# Nanobody substitutions against an Actinomycetes secreted protein

The target is a secreted protein from Actinomycetes.

Target sequence: MTVFAALGTAVASTAAPALADGDNSIKVTGVGPENVGVDYTCASNAGVVAIKALAGAPDADRPSASGAQSPVTCDGSPQSDVVVLTGAKLAKGQQVQVRVALVTGDDTVVSGYANVYTLG

Starting nanobody, numbered sequentially along the chain: EVQLVESGGGLVQPGGSLRLSCAASNFTFSNYEMGWFRQAPGQEREFVAAIFSNSGRADYSDSAEGRFTISRDNAKNTVYLQMNSLKPEDTGVYFCARINILDFRGRPAVWGQGTQVTVSS

Predicted structure:
């Protein structure tokens, strides 16, 4: 399993996002060949402007498909959305690593979610 | 601010076991992939294990597979590393890490302070 061999040669940022948590969350609710469904919540003061999604083989170093969805609704209430992916279509019947994140305008991650799915 | 605090390290003889814990605070723990890395003296940090946020799926380095088990308890905001059949080459400082979700290679964004593991007869 080769997925996350991020060793010390990556300049790992010690500067984590200092944003409030508890009001910001995201999870994947469905994965299609060219899209990812999500449920999310974000606070109005979190600075979140978009949802980003990455997808690809679980062992890959890079996503084979990616997308972003804006605008988002950040009023603290539960929301649902779909992020359209561009790139290679996700393969039916195979495992797919999917990563989603609520991001600020400078791509700071406020909340994220990752999982492996088998497309039906 | 995000905090990761490791514990459970110590001195153990070869063939022994240790269970490391990492308490996380100030972020929604269940949303993040978490990992363990280690650093031997004079070496770079190396990947040991990672666990996805929701599936319980775990990935291991070749040296850890079969001997180490990563797990998480989202209710306690804690990630664990059960280390069995320890060898002297497992000696080093073990770091808990929150993985950068937008890096498909899973590079860490946040590190703990580390806990020392020494395997010596």
């Amino acid at each position: 399993m080769t997925v996350f061999a991020a060793l010390g040669t990556a300049v790992a940022s010690t500067a984590a996002p200092a944003l409030a948590d508890g009001d910001n969350s995201i999870k994947v609710t469905g994965v299609g060949p060219e899209n990812v469904g999500v449920d999310y919540t974000c606070a109005s003061n979190a600075g979140v402007v978009a949802i980003k999604a990455l997808a690809g083989a679980p062992d890959a170093d890079r996503p084979s498909a990616s997308g972003a969805q804006s605008p988002v609704t950040c009023d603290g209430s539960p929301q649902s959305d779909v992020v359209v992916l561009t790139g290679a279509k996700l393969a039916k019947g195979q495992q797919v690593q999917v990563r989603v994140a609520l991001v600020t305008g400078d791509d700071t991650v406020v909340s994220g979610y990752a999982n492996v799915y088998t497309l039906g | 601010e995000v905090q990761l605090v490791e514990s459970g390290g110590g001195l153990v003889q070869p063939g022994g076991s240790l269970r490391l814990s990492c308490a996380a605070s100030n972020f929604t723990f269940s949303n993040y992939e978490m990992g363990w890395f280690r650093q031997a003296p004079g070496q770079e940090r190396e990947f040991v294990a990672a666990i996805f946020s929701n599936s319980g799926r775990a990935d291991y380095s070749d040296s850890a597979e079969g001997r180490f088990t990563i797990s998480r308890d989202n209710a306690k905001n804690t990630v664990y590393l059960q280390m069995n059949s320890l060898k002297p080459e497992d000696t080093g400082v073990y770091f808990c890490a929150r993985i950068n979700i937008l890096d498909f290679r899973g590079r860490p964004a946040v590190w703990g302070q580390g806990t020392q593991v020494t395997v010596s007869s």

All structures and binding effects here are computed by a model, not measured.

## Phe104Asn

What does Phe104Asn do in the binder's CDR3?

Result: Predicted affinity falls. An aromatic ring gives way to a small amide, but neither design can be placed reliably on the target, so contacts cannot explain the loss.

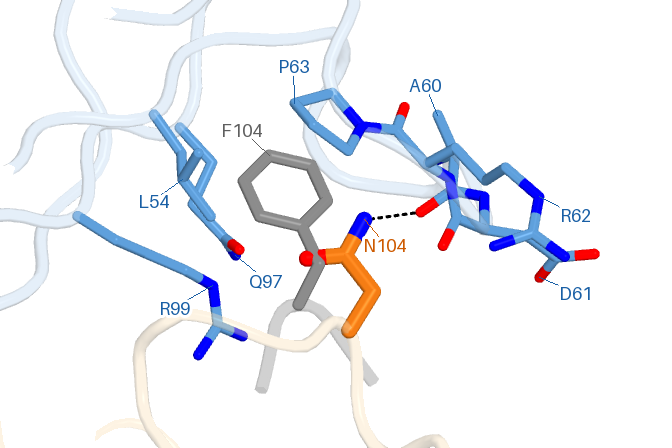
Phe104Asn, with the old side chain gray, the new one orange, and target residues including Leu54, Arg62 and Arg99 blue. Here and below, any dashes link polar atoms that lie close in one sampled model; the text follows the consensus of the predictions, so the two can differ.

## Glu33Trp + Ala50Phe

How do Glu33Trp in CDR1 and Ala50Phe in CDR2 fare together?

Result: This candidate is less likely to bind, by the model. It loses a negative charge and gains bulk, but its placement is uncertain and neither substitution can be singled out.

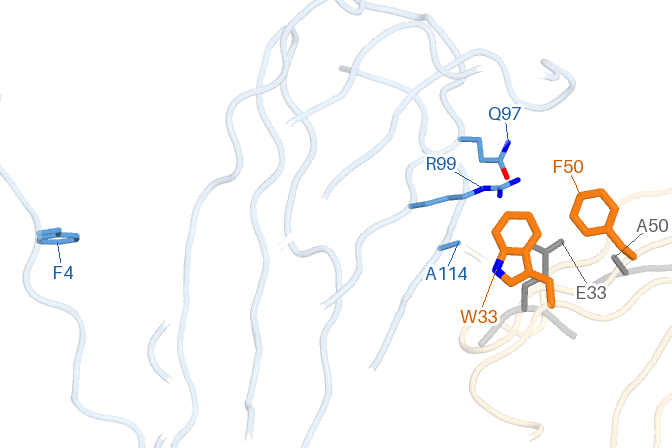
Glu33Trp + Ala50Phe, with target Gln97, Arg99 and Ala114.

## Thr28Tyr + Ala50Leu

What about Thr28Tyr in CDR1 with Ala50Leu in CDR2?

Result: Predicted affinity is about the same. The larger side chains leave the binding geometry unresolved.

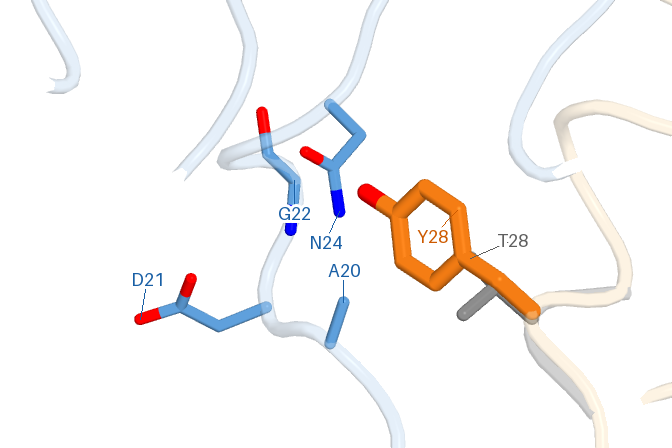
Thr28Tyr, with target Asp21, Gly22 and Asn24.

## Asn26His + Ser53Tyr

What happens with Asn26His in CDR1 and Ser53Tyr in CDR2?

Result: The prediction hardly moves. With both rings added, the model still settles on no clear placement.

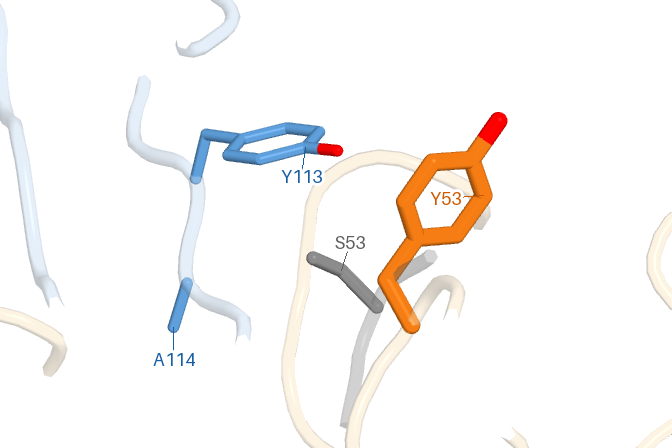
Ser53Tyr, with target Tyr113 and Ala114.

## Phe104Leu + Arg105Thr

How does Phe104Leu + Arg105Thr in CDR3 compare?

Result: It is a predicted loss. A ring and a positive charge disappear, with no dependable contacts to show which matters. The starting design remains the current lead.

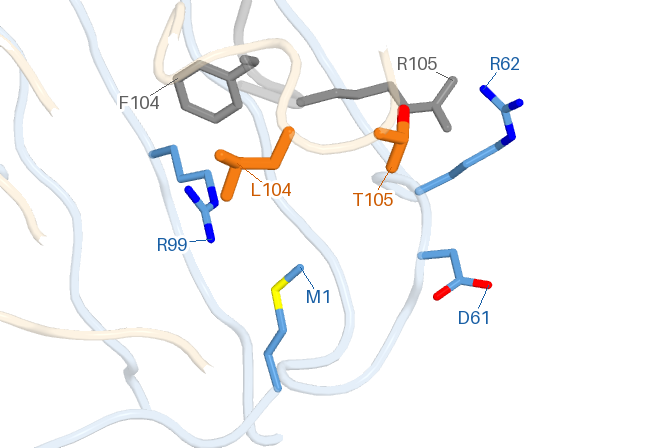
Phe104Leu + Arg105Thr, with target Asp61, Arg62 and Arg99.

## Ala109Asp

What does Ala109Asp do in CDR3?

Result: Predicted affinity rises sharply, and this candidate becomes the current lead. The model now places the binder confidently, yet Asp109 makes no lasting contact with the target. The effect may be indirect, perhaps through the shape of CDR3.

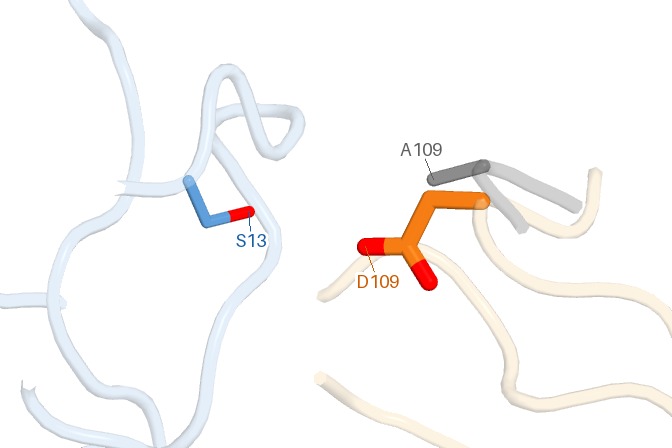
Ala109Asp, with target Ser13.

## Asn100Glu

How does Asn100Glu in CDR3 affect the current lead?

Result: Predicted affinity holds steady, and the substitution is not kept. Both residues hydrogen-bond to target Arg99 through their backbone, an interaction that needs no particular side chain.

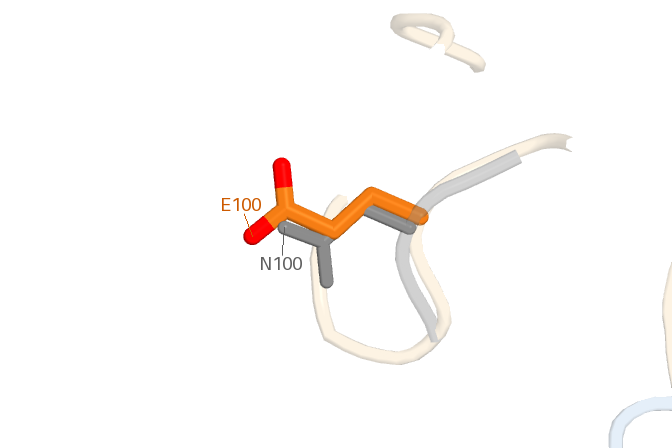
Asn100Glu, with no target residue near enough to draw.

## Glu33Tyr

What follows from Glu33Tyr in CDR1?

Result: Predicted affinity falls steeply. Binder Glu33 forms a salt bridge with target Arg99, on a strand. Neutral tyrosine finds no stable partner, and the binder sits differently, suggesting that the charge pair anchors its orientation.

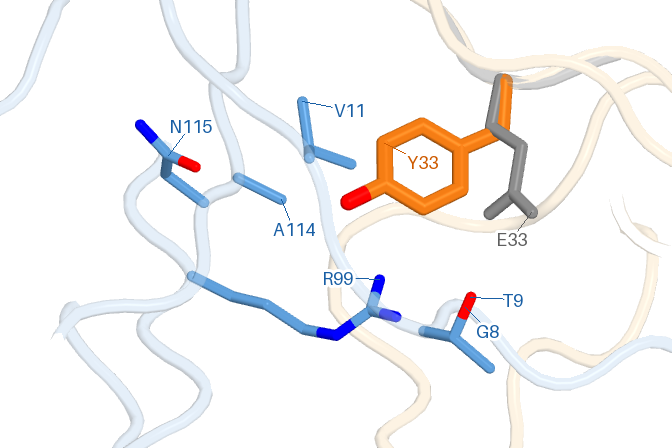
Glu33Tyr, with target residues including Arg99, Ala114 and Asn115.

## Asn100Trp

How does Asn100Trp fare in CDR3?

Result: The model finds this candidate less likely to bind. The backbone hydrogen bond to target Arg99 survives, so the contacts do not explain the loss. Tryptophan's large ring system may be hard to accommodate.

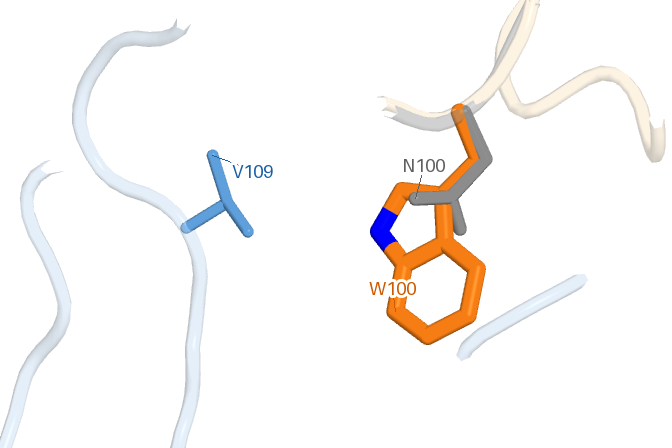
Asn100Trp, with target Val109.

## Asn31Leu

What is the effect of Asn31Leu in CDR1?

Result: The predicted loss is large. Binder Asn31 hydrogen-bonds to the backbone of target Ile26 and Gly112, rests against Tyr113, and pairs backbone to backbone with Ala114. With leucine, the binder has no reliable placement, probably because a hydrocarbon side chain cannot replace the amide's hydrogen bonds.

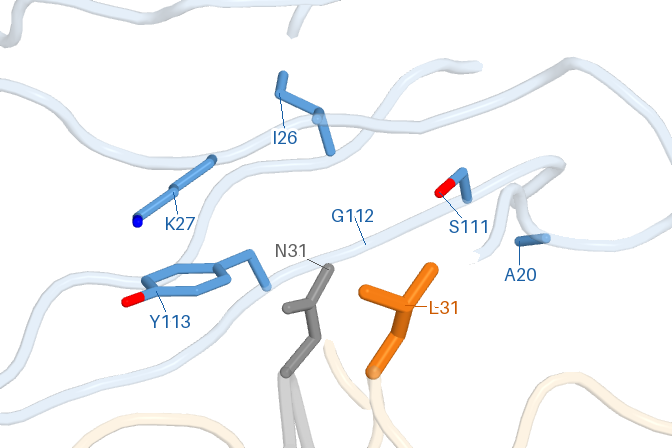
Asn31Leu, with target Ile26, Gly112 and Tyr113.

## Asn31Asp + Arg105Tyr

What about Asn31Asp in CDR1 with Arg105Tyr in CDR3?

Result: Predicted affinity falls sharply. Binder Asp31 keeps the contacts with target Tyr113 and Ala114 and gains a salt bridge to Lys27, but loses the hydrogen bonds to Ile26 and Gly112. Binder Tyr32 also stops packing against target Gly112, while either residue at binder position 105 lies against target Asp61. Aspartate's side chain lacks asparagine's hydrogen-bond donor, a plausible cause, though neither substitution is tested alone.

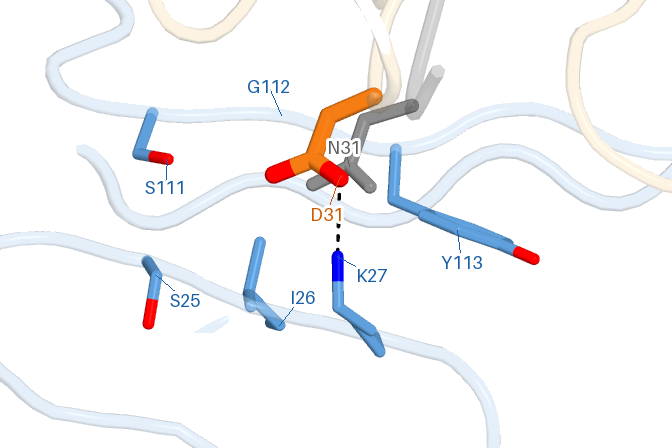
Asn31Asp, with target Ile26, Lys27, Gly112 and Tyr113.

## Arg57Tyr + Asn100Glu

What happens when Arg57Tyr in CDR2 joins Asn100Glu in CDR3?

Result: Predicted affinity rises, and both enter the current lead. Binder Arg57 lies against target Pro58 and Val116 and hydrogen-bonds to Gln95, whereas tyrosine packs against all three. Binder Glu100 keeps the backbone bond to target Arg99, and binder Tyr32 loses its packing against target Gly112. Since Asn100Glu alone changes little, Arg57Tyr probably supplies the gain, its ring perhaps suiting proline and valine better than a flexible, charged chain does.

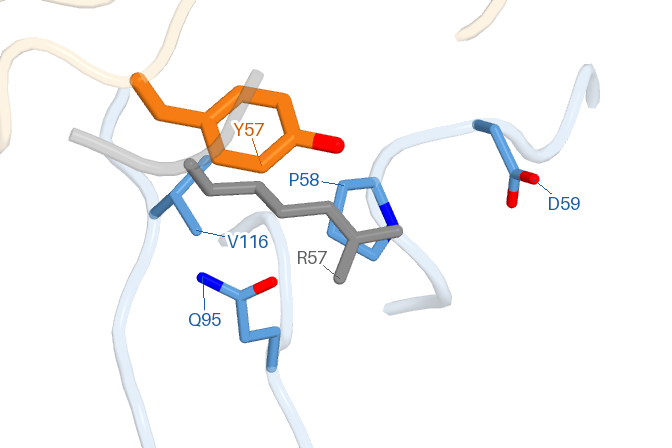
Arg57Tyr, with target Pro58, Gln95 and Val116.

## Thr28Lys + Ser53Ile

How do Thr28Lys in CDR1 and Ser53Ile in CDR2 fare?

Result: By the model, this candidate is far less likely to bind. Binder position 28 only grazes the target, at Asp21 before and Gly22 after. Binder Ser53 brushes target Ala114 and Asn115, while isoleucine presses against Tyr113. The binder shifts, and its Asn31 loses contact with target Ile26, Gly112 and Tyr113. The branched isoleucine may displace Asn31, but a role for the lysine cannot be excluded.

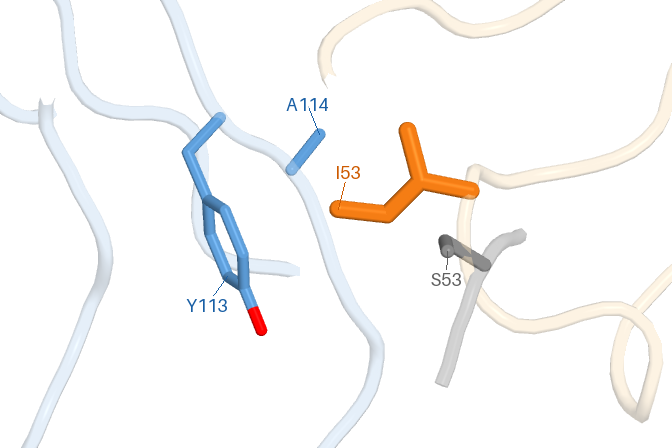
Ser53Ile, with target Tyr113 and Ala114.

## Asn54Tyr + Glu100Tyr

What comes of Asn54Tyr in CDR2 with Glu100Tyr in CDR3?

Result: The pair gives a predicted gain and is carried forward. Binder position 54 trades a hydrogen bond to target Tyr113 for packing against Tyr113 and Asn115. Binder Tyr100 retains the backbone bond to target Arg99 and reaches Val109 in a target loop.

Elsewhere, binder Tyr32 regains its packing against target Gly112, and binder Arg105 leaves target Asp61. Binder Ile101 now rests against target Arg99, ceding its backbone hydrogen bond to binder Asp103. Broader packing by the rings may explain the gain, but the credit cannot be divided.

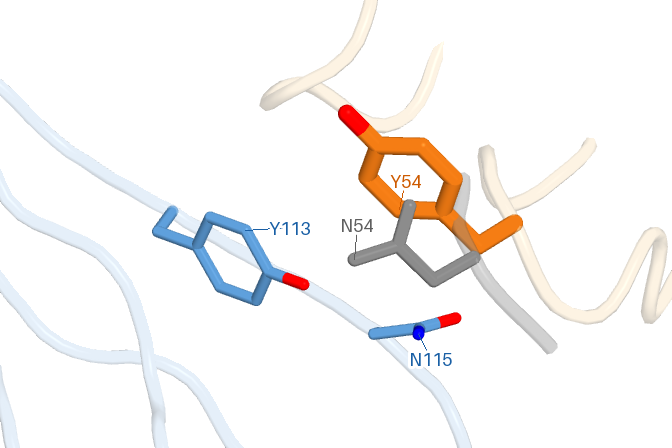
Asn54Tyr, with target Tyr113 and Asn115.

## Phe52Arg + Tyr57His

What does Phe52Arg + Tyr57His do in CDR2?

Result: Predicted affinity falls. Binder Phe52 lies across target Gln97, Arg99, Ala114, Asn115 and Val116. Arginine instead hydrogen-bonds to the backbone of target Pro58 and puts positive charge near Arg99, while binder His57 keeps none of the tyrosine's contacts. As the binder shifts, its Asn31 loses bonds to target Ile26 and Ala114, and its Tyr54 exchanges target Tyr113 for Gln97, Ala114 and Val116. Repulsion and lost packing may both contribute.

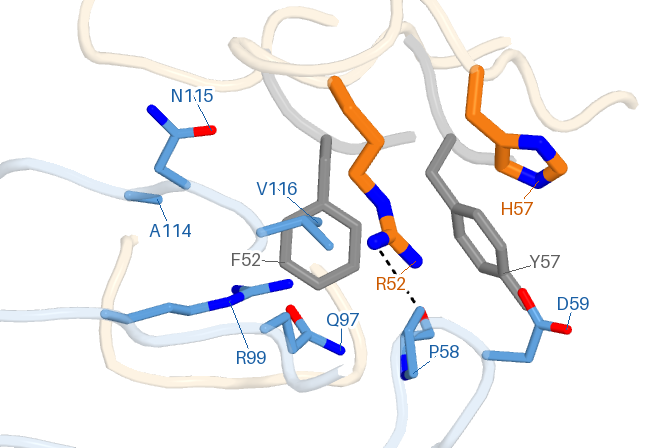
Phe52Arg + Tyr57His, with target Pro58, Gln97, Arg99 and Val116.

## Ser55Glu

How does Ser55Glu in CDR2 compare?

Result: It is a predicted loss. Binder Ser55 hydrogen-bonds to target Asn115 through both backbone and side chain, and touches Val116. Glutamate holds none of these contacts, perhaps because it is too long. Binder Tyr54 also parts from target Tyr113. Restored contacts from binder Ile101 and Arg105 to target Arg99 and Asp61, respectively, apparently do not compensate.

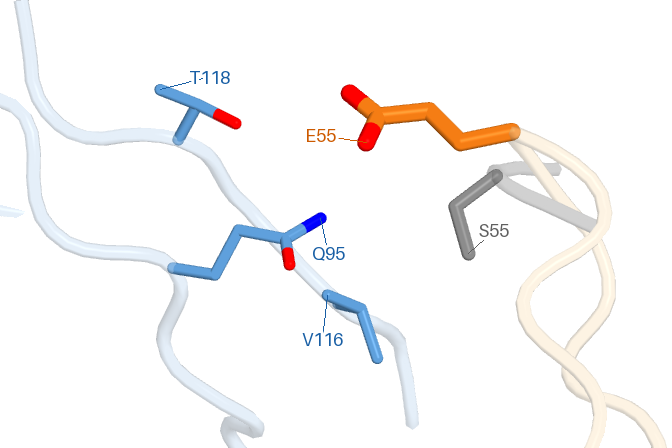
Ser55Glu, with target Gln95, Val116 and Thr118.

## What does this target want from a binder?

The best design carries Asn54Tyr + Arg57Tyr + Asn100Tyr + Ala109Asp, with a confidently modelled interface and predicted affinity far above the start.

Its sequence: EVQLVESGGGLVQPGGSLRLSCAASNFTFSNYEMGWFRQAPGQEREFVAAIFSYSGYADYSDSAEGRFTISRDNAKNTVYLQMNSLKPEDTGVYFCARIYILDFRGRPDVWGQGTQVTVSS

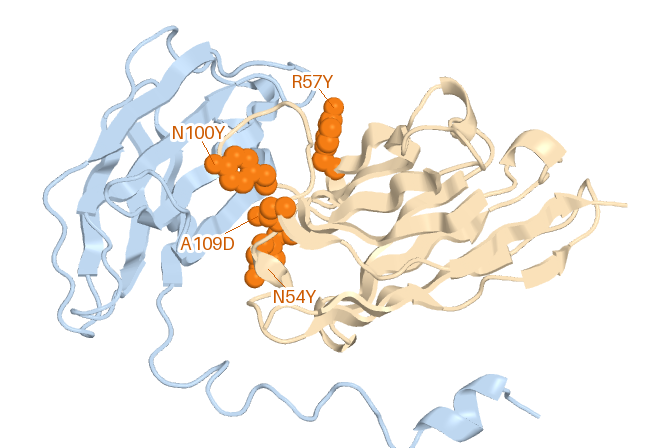
The whole complex, with the target pale blue, the binder pale orange, and side chains that differ from the start as orange spheres.

In CDR1, the predictions favor specific polar chemistry: an amide at position 31 to bond with the target's strand backbone, and an acid at 33 to pair with target Arg99.

In CDR2, they favor aromatic rings at 52, 54 and 57, spread over the target strand from Tyr113 to Val116 and its neighbors, with a small serine at 55 bonding to target Asn115.

In CDR3, the favored design has Tyr100, Ile101 and Asp103 around target Arg99, and Leu102 against target Lys52, Ala101 and Val109. Its Phe104 covers a broad patch that includes target Leu54 and the loop from Ala60 to Pro63. Aspartate is strongly favored at binder position 109, despite lacking a steady target partner.

The predictions argue against leucine at binder position 31, tyrosine at 33, glutamate at 55, tryptophan at 100 and asparagine at 104. Paired substitutions also suggest, less certainly, avoiding an acid at 31, positive charge at 52 and branched bulk at 53.